# Mutating a nanobody against a winged helix protein

A leucine just past the target's last helix stood out at this site, where it met both the framework and the CDR3 loop of the starting nanobody (VHH). The target was a bacterial winged helix DNA-binding domain-containing protein. All structures and all shifts in binding were computed, and none was checked by experiment.

Target sequence: MATFDHKEINDVIHGRVRLAIMSFLASHSGADDEGGINFTHLKKSINVSDGNLSTHMRKLEEAGYLQVTKQFKGKRPQTLCQLTEEGMSAFKAYLAHLESLLPPR

Starting nanobody: EVQLVESGGGLVQPGRSLTLSCAASGFTNDISLDGWYRQAPGKQRELVAAILLGFKSSADSVKGRFTISRDNAKNSIYLQMNSLRPEDTALYYCARLLILPGPEYELYWGQGTQVTVSS

Folding the sequences together gives this model.
Amino acid sequence: MATFDHKEINDVIHGRVRLAIMSFLASHSGADDEGGINFTHLKKSINVSDGNLSTHMRKLEEAGYLQVTKQFKGKRPQTLCQLTEEGMSAFKAYLAHLESLLPPR
Amino acid sequence: EVQLVESGGGLVQPGRSLTLSCAASGFTNDISLDGWYRQAPGKQRELVAAILLGFKSSADSVKGRFTISRDNAKNSIYLQMNSLRPEDTALYYCARLLILPGPEYELYWGQGTQVTVSS
């Protein structure tokens, strides 16, 4: 399959949990606080465990796609996240790549 | 067996609205890029709108007028078409691209449903 010979898929995004994180953050119009969506909100929205979410958020942060802010809301610690400009661009490129695999038949 | 079945096409007057439906059956719980394509007479098939895990995109020619959505409970993909114009006349296809681990993809097409916009 000529269209399937390209190896330009973004492996950081091409994981079930990381793709869900990126897609949710790219489509969500609100914020929980100044730094984006809080951890509990994101966890519930994509239905994953705490450990699983933390691991994949770290991978996205290391790639430069996610900005993570740790702060206190009153006495409660909170973790917030949002897509960076680079993250949004990478997600849109990932989607454009997938769309290029849907040629007319 | 997997299947995509479109419905909702027809003849409508300019300025009116129409909702296309695509019933998806037989698929497992895999991540997919779902889309609506159209092909007008004498033209190449073009992507109209796509949805991936709630993230939506649409072609510039239909932005603000067409909205894709997905209802997982009904296993259905929809295209809400508002403010229809004669240039929207085309055969509309539902498509599903299964996103699999690794480099391979599976692509499924429906049969198409005709939308004709004419006064």

Numbering runs sequentially along each chain, without an antibody scheme. Each round mutated the baseline, meaning the best design up to that point, and was compared with it.

## Round 1: D to G at position 30, F to Y at 55, Y to I at 105

The three mutations together ranked about level with the start. Binder position 30 in CDR1 lost only a glancing contact with target R16, and Y55 in CDR2 kept the phenylalanine's partners. In CDR3, I105 retained target L101 but exchanged F4 and L98 for H14. None was carried forward.

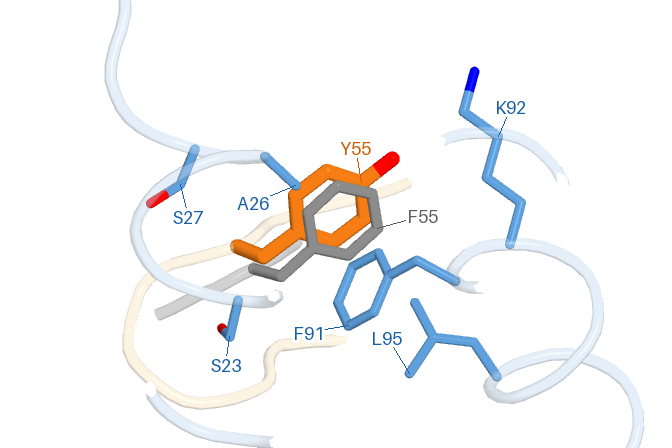
F to Y at position 55, with the old side chain gray, the new one orange, and target residues including A26, S27, F91 and L95 blue. Each close-up shows one of several predicted models, with close polar atoms joined by dashes; the discussion ignores those that don't recur across predictions.

## Round 2: L to V at position 52

Valine at this CDR2 position ranked worse. Binder L52 had rested against target L95 and hydrogen-bonded through its backbone to target S23. The variant could not be placed reliably, but a shorter side chain that branches near the backbone may have filled the space less well.

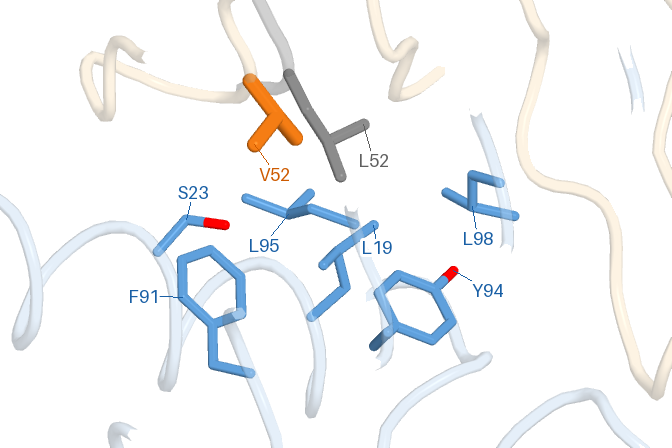
L to V at position 52, near target L19, S23, F91 and L95.

## Round 3: L to K at position 52

Lysine at the same position was predicted to impair binding severely. No dependable complex emerged. A likely cost was burying a charge where leucine had met the hydrophobic target L95, and the baseline kept its L52.

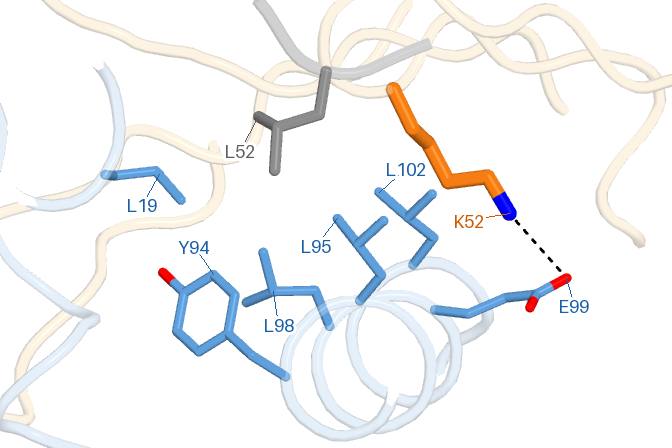
L to K at position 52, with target L19, Y94, L95 and L98.

## Round 4: L to V at position 33, F to R at 55, L to D at 97

This variant was expected to be a much weaker binder, and its placement was uncertain. Binder L33, F55 and L97 had together covered target F91, L95, L98 and L102. Two new charges would plausibly suit that oily surface poorly, although no single mutation could be blamed.

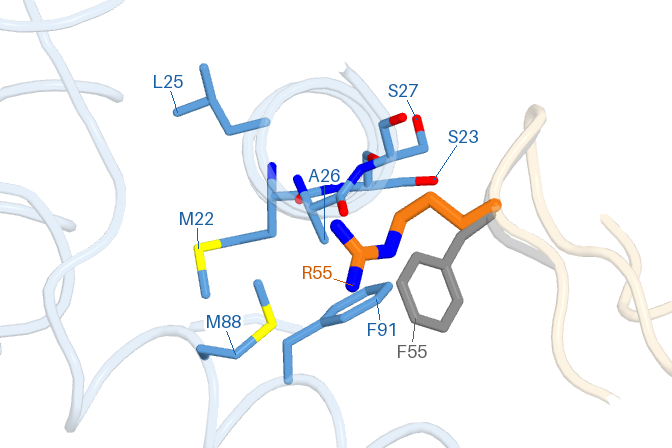
F to R at position 55, overlaid on the baseline pose near target A26, S27 and F91.

## Round 5: L to D at position 52, F to W at 55, L to E at 100

These mutations ranked far worse and left no trustworthy pose. Aspartate may have been costly beside target L95, and tryptophan may have crowded the site between target A26 and F91. Binder L100 had bonded to target H14 through its backbone, which said little about the effect of glutamate.

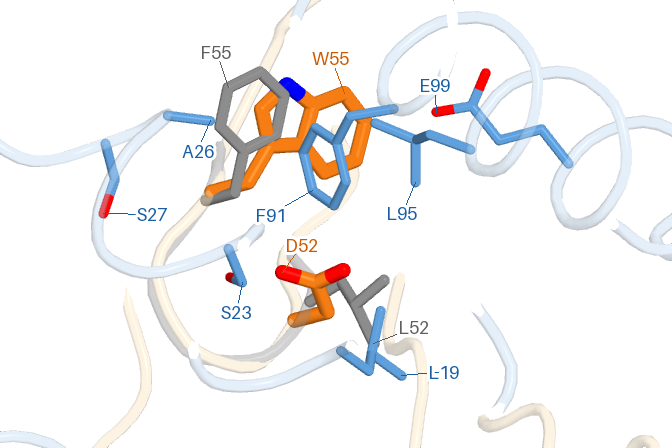
F to W at position 55 and L to D at 52, overlaid on the baseline pose near target S23, F91 and L95.

## Round 6: G to P at position 54

Proline here was predicted to impair binding. Binder G54 had only grazed target S23 and S27, and the variant's contacts were unresolved. Glycine allows backbone angles that proline cannot adopt, so the mutation may have distorted CDR2.

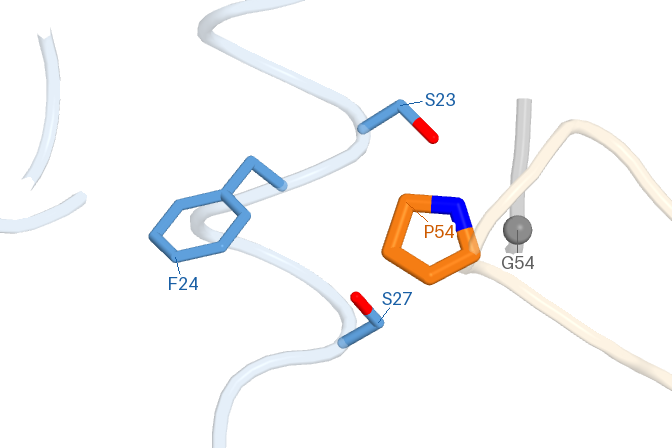
G to P at position 54, beside target S23, F24 and S27.

## Round 7: L to I at position 97

Isoleucine at this CDR3 position ranked far better and became the baseline. It kept leucine's contacts with target L98 and L102 and added target E99. Elsewhere, binder Y93 reached target R105, binder A95 met target L102, and binder E104 formed a backbone hydrogen bond to target H14.

In exchange, binder L53 lost its contact with target L19 and its bond to S23, and binder S57 lost its bond to target E99. Moving one methyl branch preserved size and hydrophobicity, but it may have seated the nanobody more snugly against the end of the target helix.

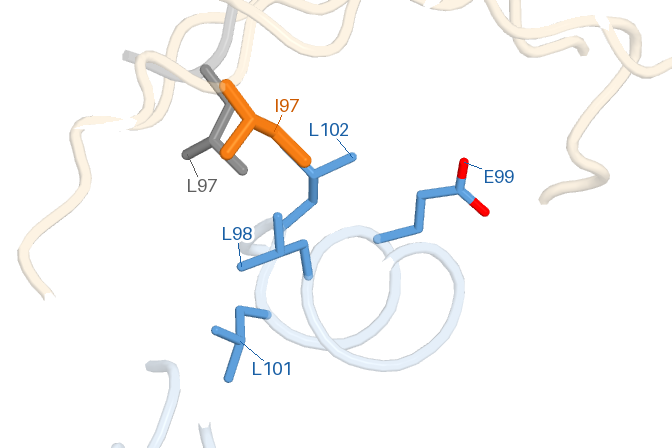
L to I at position 97, among target L98, E99, L101 and L102.

## Round 8: D to G at position 30

Tried alone, this mutation left predicted binding essentially unchanged. Neither aspartate nor glycine held a stable contact with the target, which fitted that result. Binder G102 gained a backbone hydrogen bond to target H14 without evident benefit, and the baseline kept D30.

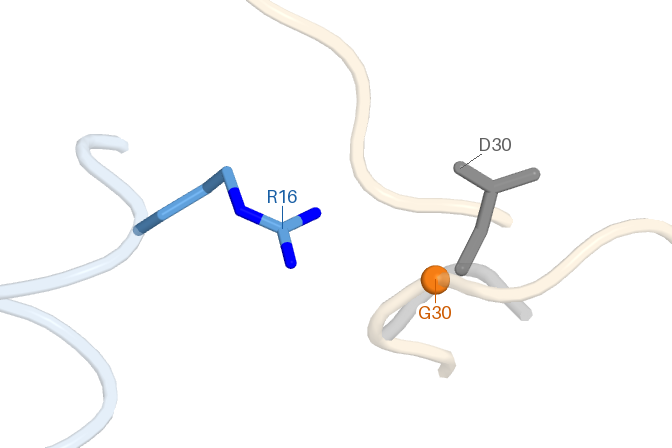
D to G at position 30, near target R16.

## Round 9: L to N at position 53, P to H at 103, L to I at 107

A weaker binder was expected from this combination. Binder N53 traded packing against target A20 and S23 for a hydrogen bond to S23. Binder H103 bonded to target D11, whereas the proline had lain against H14, and binder I107 no longer reached target P103. The new polar contacts perhaps failed to repay the lost packing.

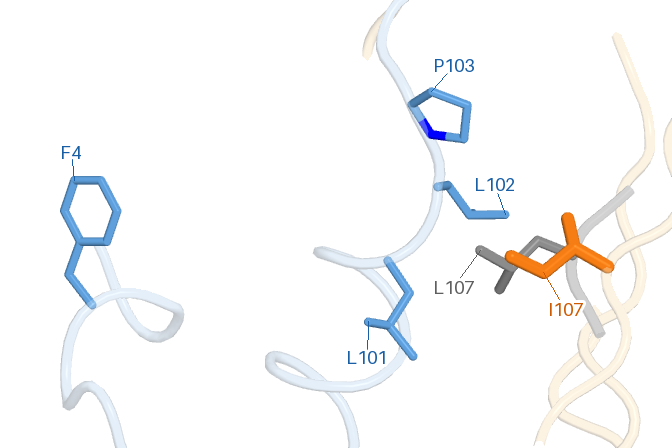
L to I at position 107, with target F4, L101, L102 and P103.

## Round 10: I to L at position 31, L to I at 53, I to W at 99

The variant ranked far worse, with no reliable structure. Binder I31 had touched target R16, binder L53 had met target A20 and S23, and binder I99 had sat among target H14, L19 and L98. Tryptophan may have been too large there, but the other mutations could also have contributed.

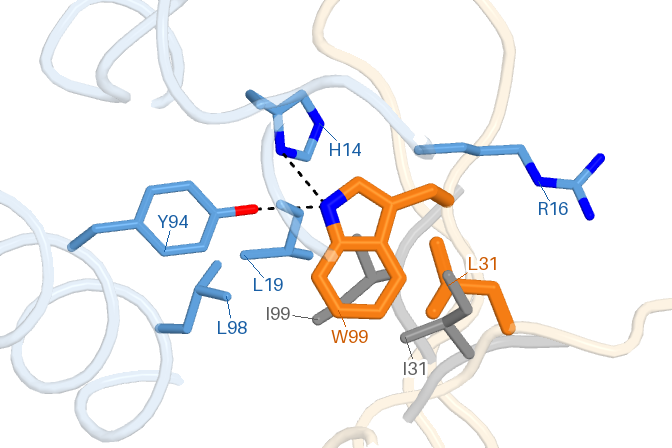
I to W at position 99 and I to L at 31, near target H14, R16, L19 and L98.

## Round 11: L to Y at position 33, L to P at 52, E to A at 104

Together these were predicted to impair binding greatly, and the new contacts could not be established. Tyrosine may have overfilled the space binder L33 had occupied against target L95, L98 and E99. Proline may have bent the backbone that bonded to target S23. Alanine need not have broken the backbone bond from binder position 104 to target H14.

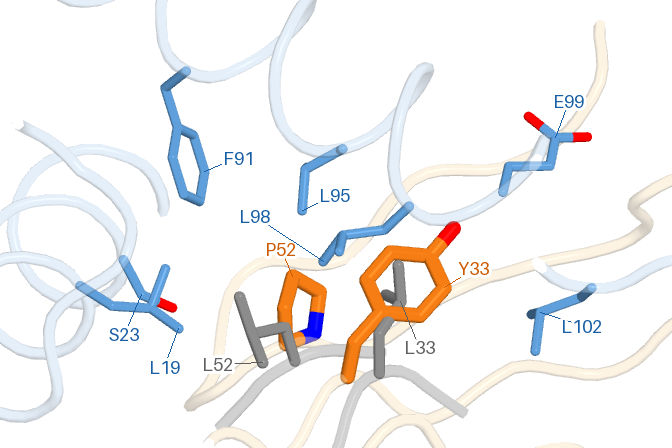
L to P at position 52 and L to Y at 33, with target S23, F91, L95 and L98.

## Round 12: L to I at position 33, L to F at 52, L to V at 100

This all-hydrophobic set ranked far worse and gave no convincing pose. In the baseline, binder L52 had fitted against target L19 and F91, and binder L33 against the last helix, while the backbone of binder L100 had bonded to target H14. Shape probably mattered as well as hydrophobicity, though the effects could not be separated.

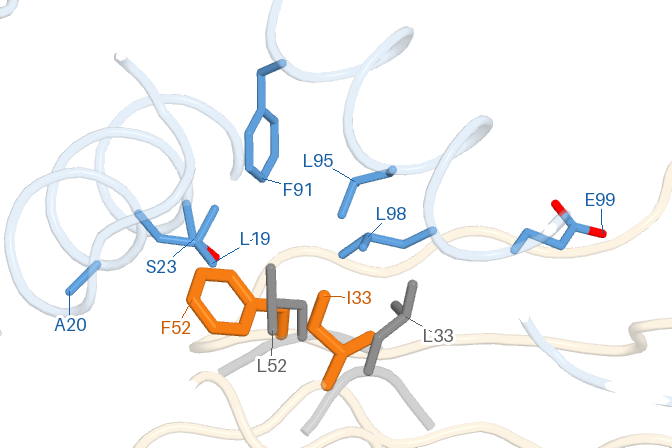
L to F at position 52 and L to I at 33, near target L19, F91, L95 and L98.

## Round 13: Y to D at position 105

Aspartate here was expected to make a far weaker binder. Binder Y105 had covered a hydrophobic patch formed by target F4, I9 and L101. The variant's geometry was uncertain, but a short, charged side chain would presumably cover little of that patch and be costly to strip of water.

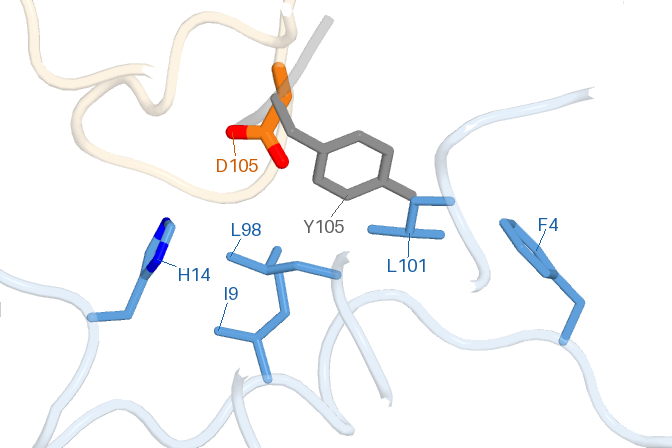
Y to D at position 105, facing target F4, I9, L98 and L101.

## Round 14: F to Y at position 55, P to H at 103, Y to L at 105

This combination was predicted to improve binding, and all three mutations entered the baseline. Binder Y55 kept target A26, S27, F91 and L95, and binder H103 lay against target H14 as proline had. Binder L105 retained target I9 and exchanged F4 and L101 for L98.

Binder D30 gained a salt bridge to target R16 and binder W109 reached target P103, while binder L100 and E104 lost their backbone bonds to target H14. A resettled CDR3 may have helped, but no mutation could be credited alone.

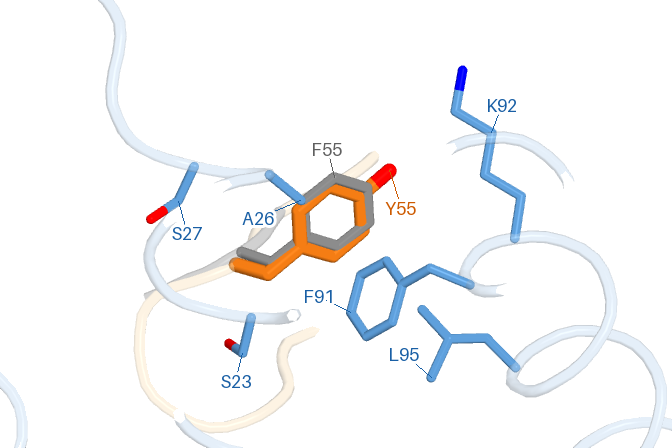
F to Y at position 55, beside target A26, S27, F91 and L95.

## Round 15: P to E at position 101

Glutamate in this part of CDR3 ranked about the same and was not kept. The proline had only brushed target R16. Glutamate leaned against that arginine without forming a salt bridge, which may explain why the opposite charge brought no clear gain.

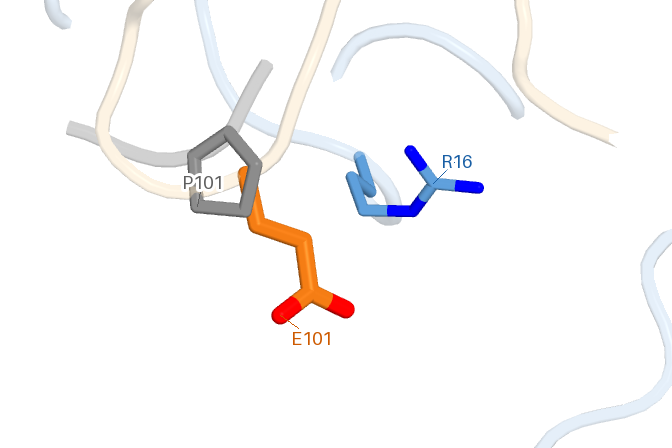
P to E at position 101, next to target R16.

## Round 16: L to Q at position 107

With glutamine here, the design ranked worse. Binder Q107 kept target L102 and P103 but lost L101, suggesting that a polar amide suited this nonpolar stretch poorly. Binder W109 also lost its hydrogen bond to target P103, and binder R45 came close to target R105, a potentially repulsive pairing.

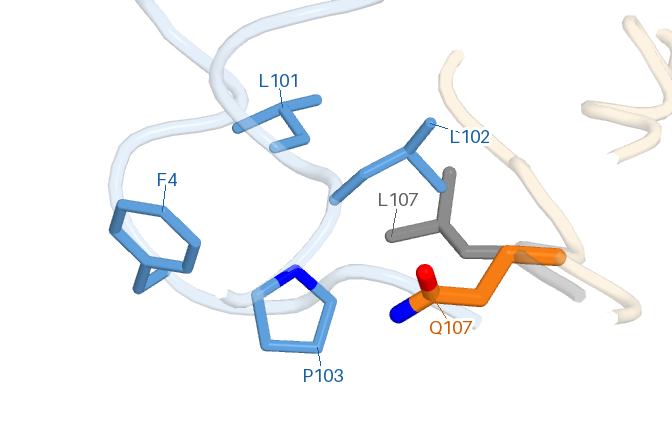
L to Q at position 107, near target F4, L101, L102 and P103.

## The resulting design

The best design came from round 14 and ranked far better than the start, with a confidently predicted interface. It carried F to Y at position 55, L to I at 97, P to H at 103 and Y to L at 105.

Final nanobody: EVQLVESGGGLVQPGRSLTLSCAASGFTNDISLDGWYRQAPGKQRELVAAILLGYKSSADSVKGRFTISRDNAKNSIYLQMNSLRPEDTALYYCARILILPGHELELYWGQGTQVTVSS

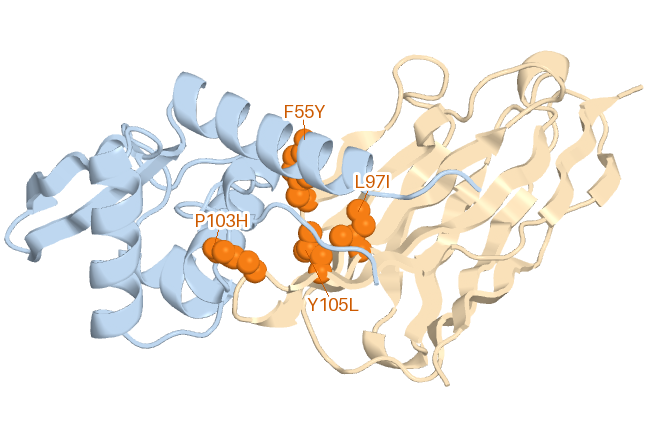
The whole final complex, with the target pale blue, the binder pale orange and the mutated side chains as orange spheres.

## What this target wants from a binder

The predictions favored closely fitted hydrophobic side chains along target F91, L95, L98, L101 and L102. On the binder, that meant isoleucine at 97, the only isolated gain, and leucine at 52 and 107. Leucine at 33 and 53 and isoleucine at 99 also carried the interface, though they were mutated only in groups. Position 55 accepted phenylalanine or tyrosine, and 105 accepted tyrosine, leucine or isoleucine in the combinations tried.

Around this core, the modelled binder made polar contacts with target R16, S23 and the C-terminal tail, where framework R45 and W109 took part. Binder positions 30 and 101 tolerated the mutations tried.

The predictions disfavored charge at binder positions 52 and 105, valine at 52, glutamine at 107 and proline in place of G54. Larger aromatic side chains at 33, 52, 55 and 99 appeared only in combinations that ranked far worse, so they too called for caution.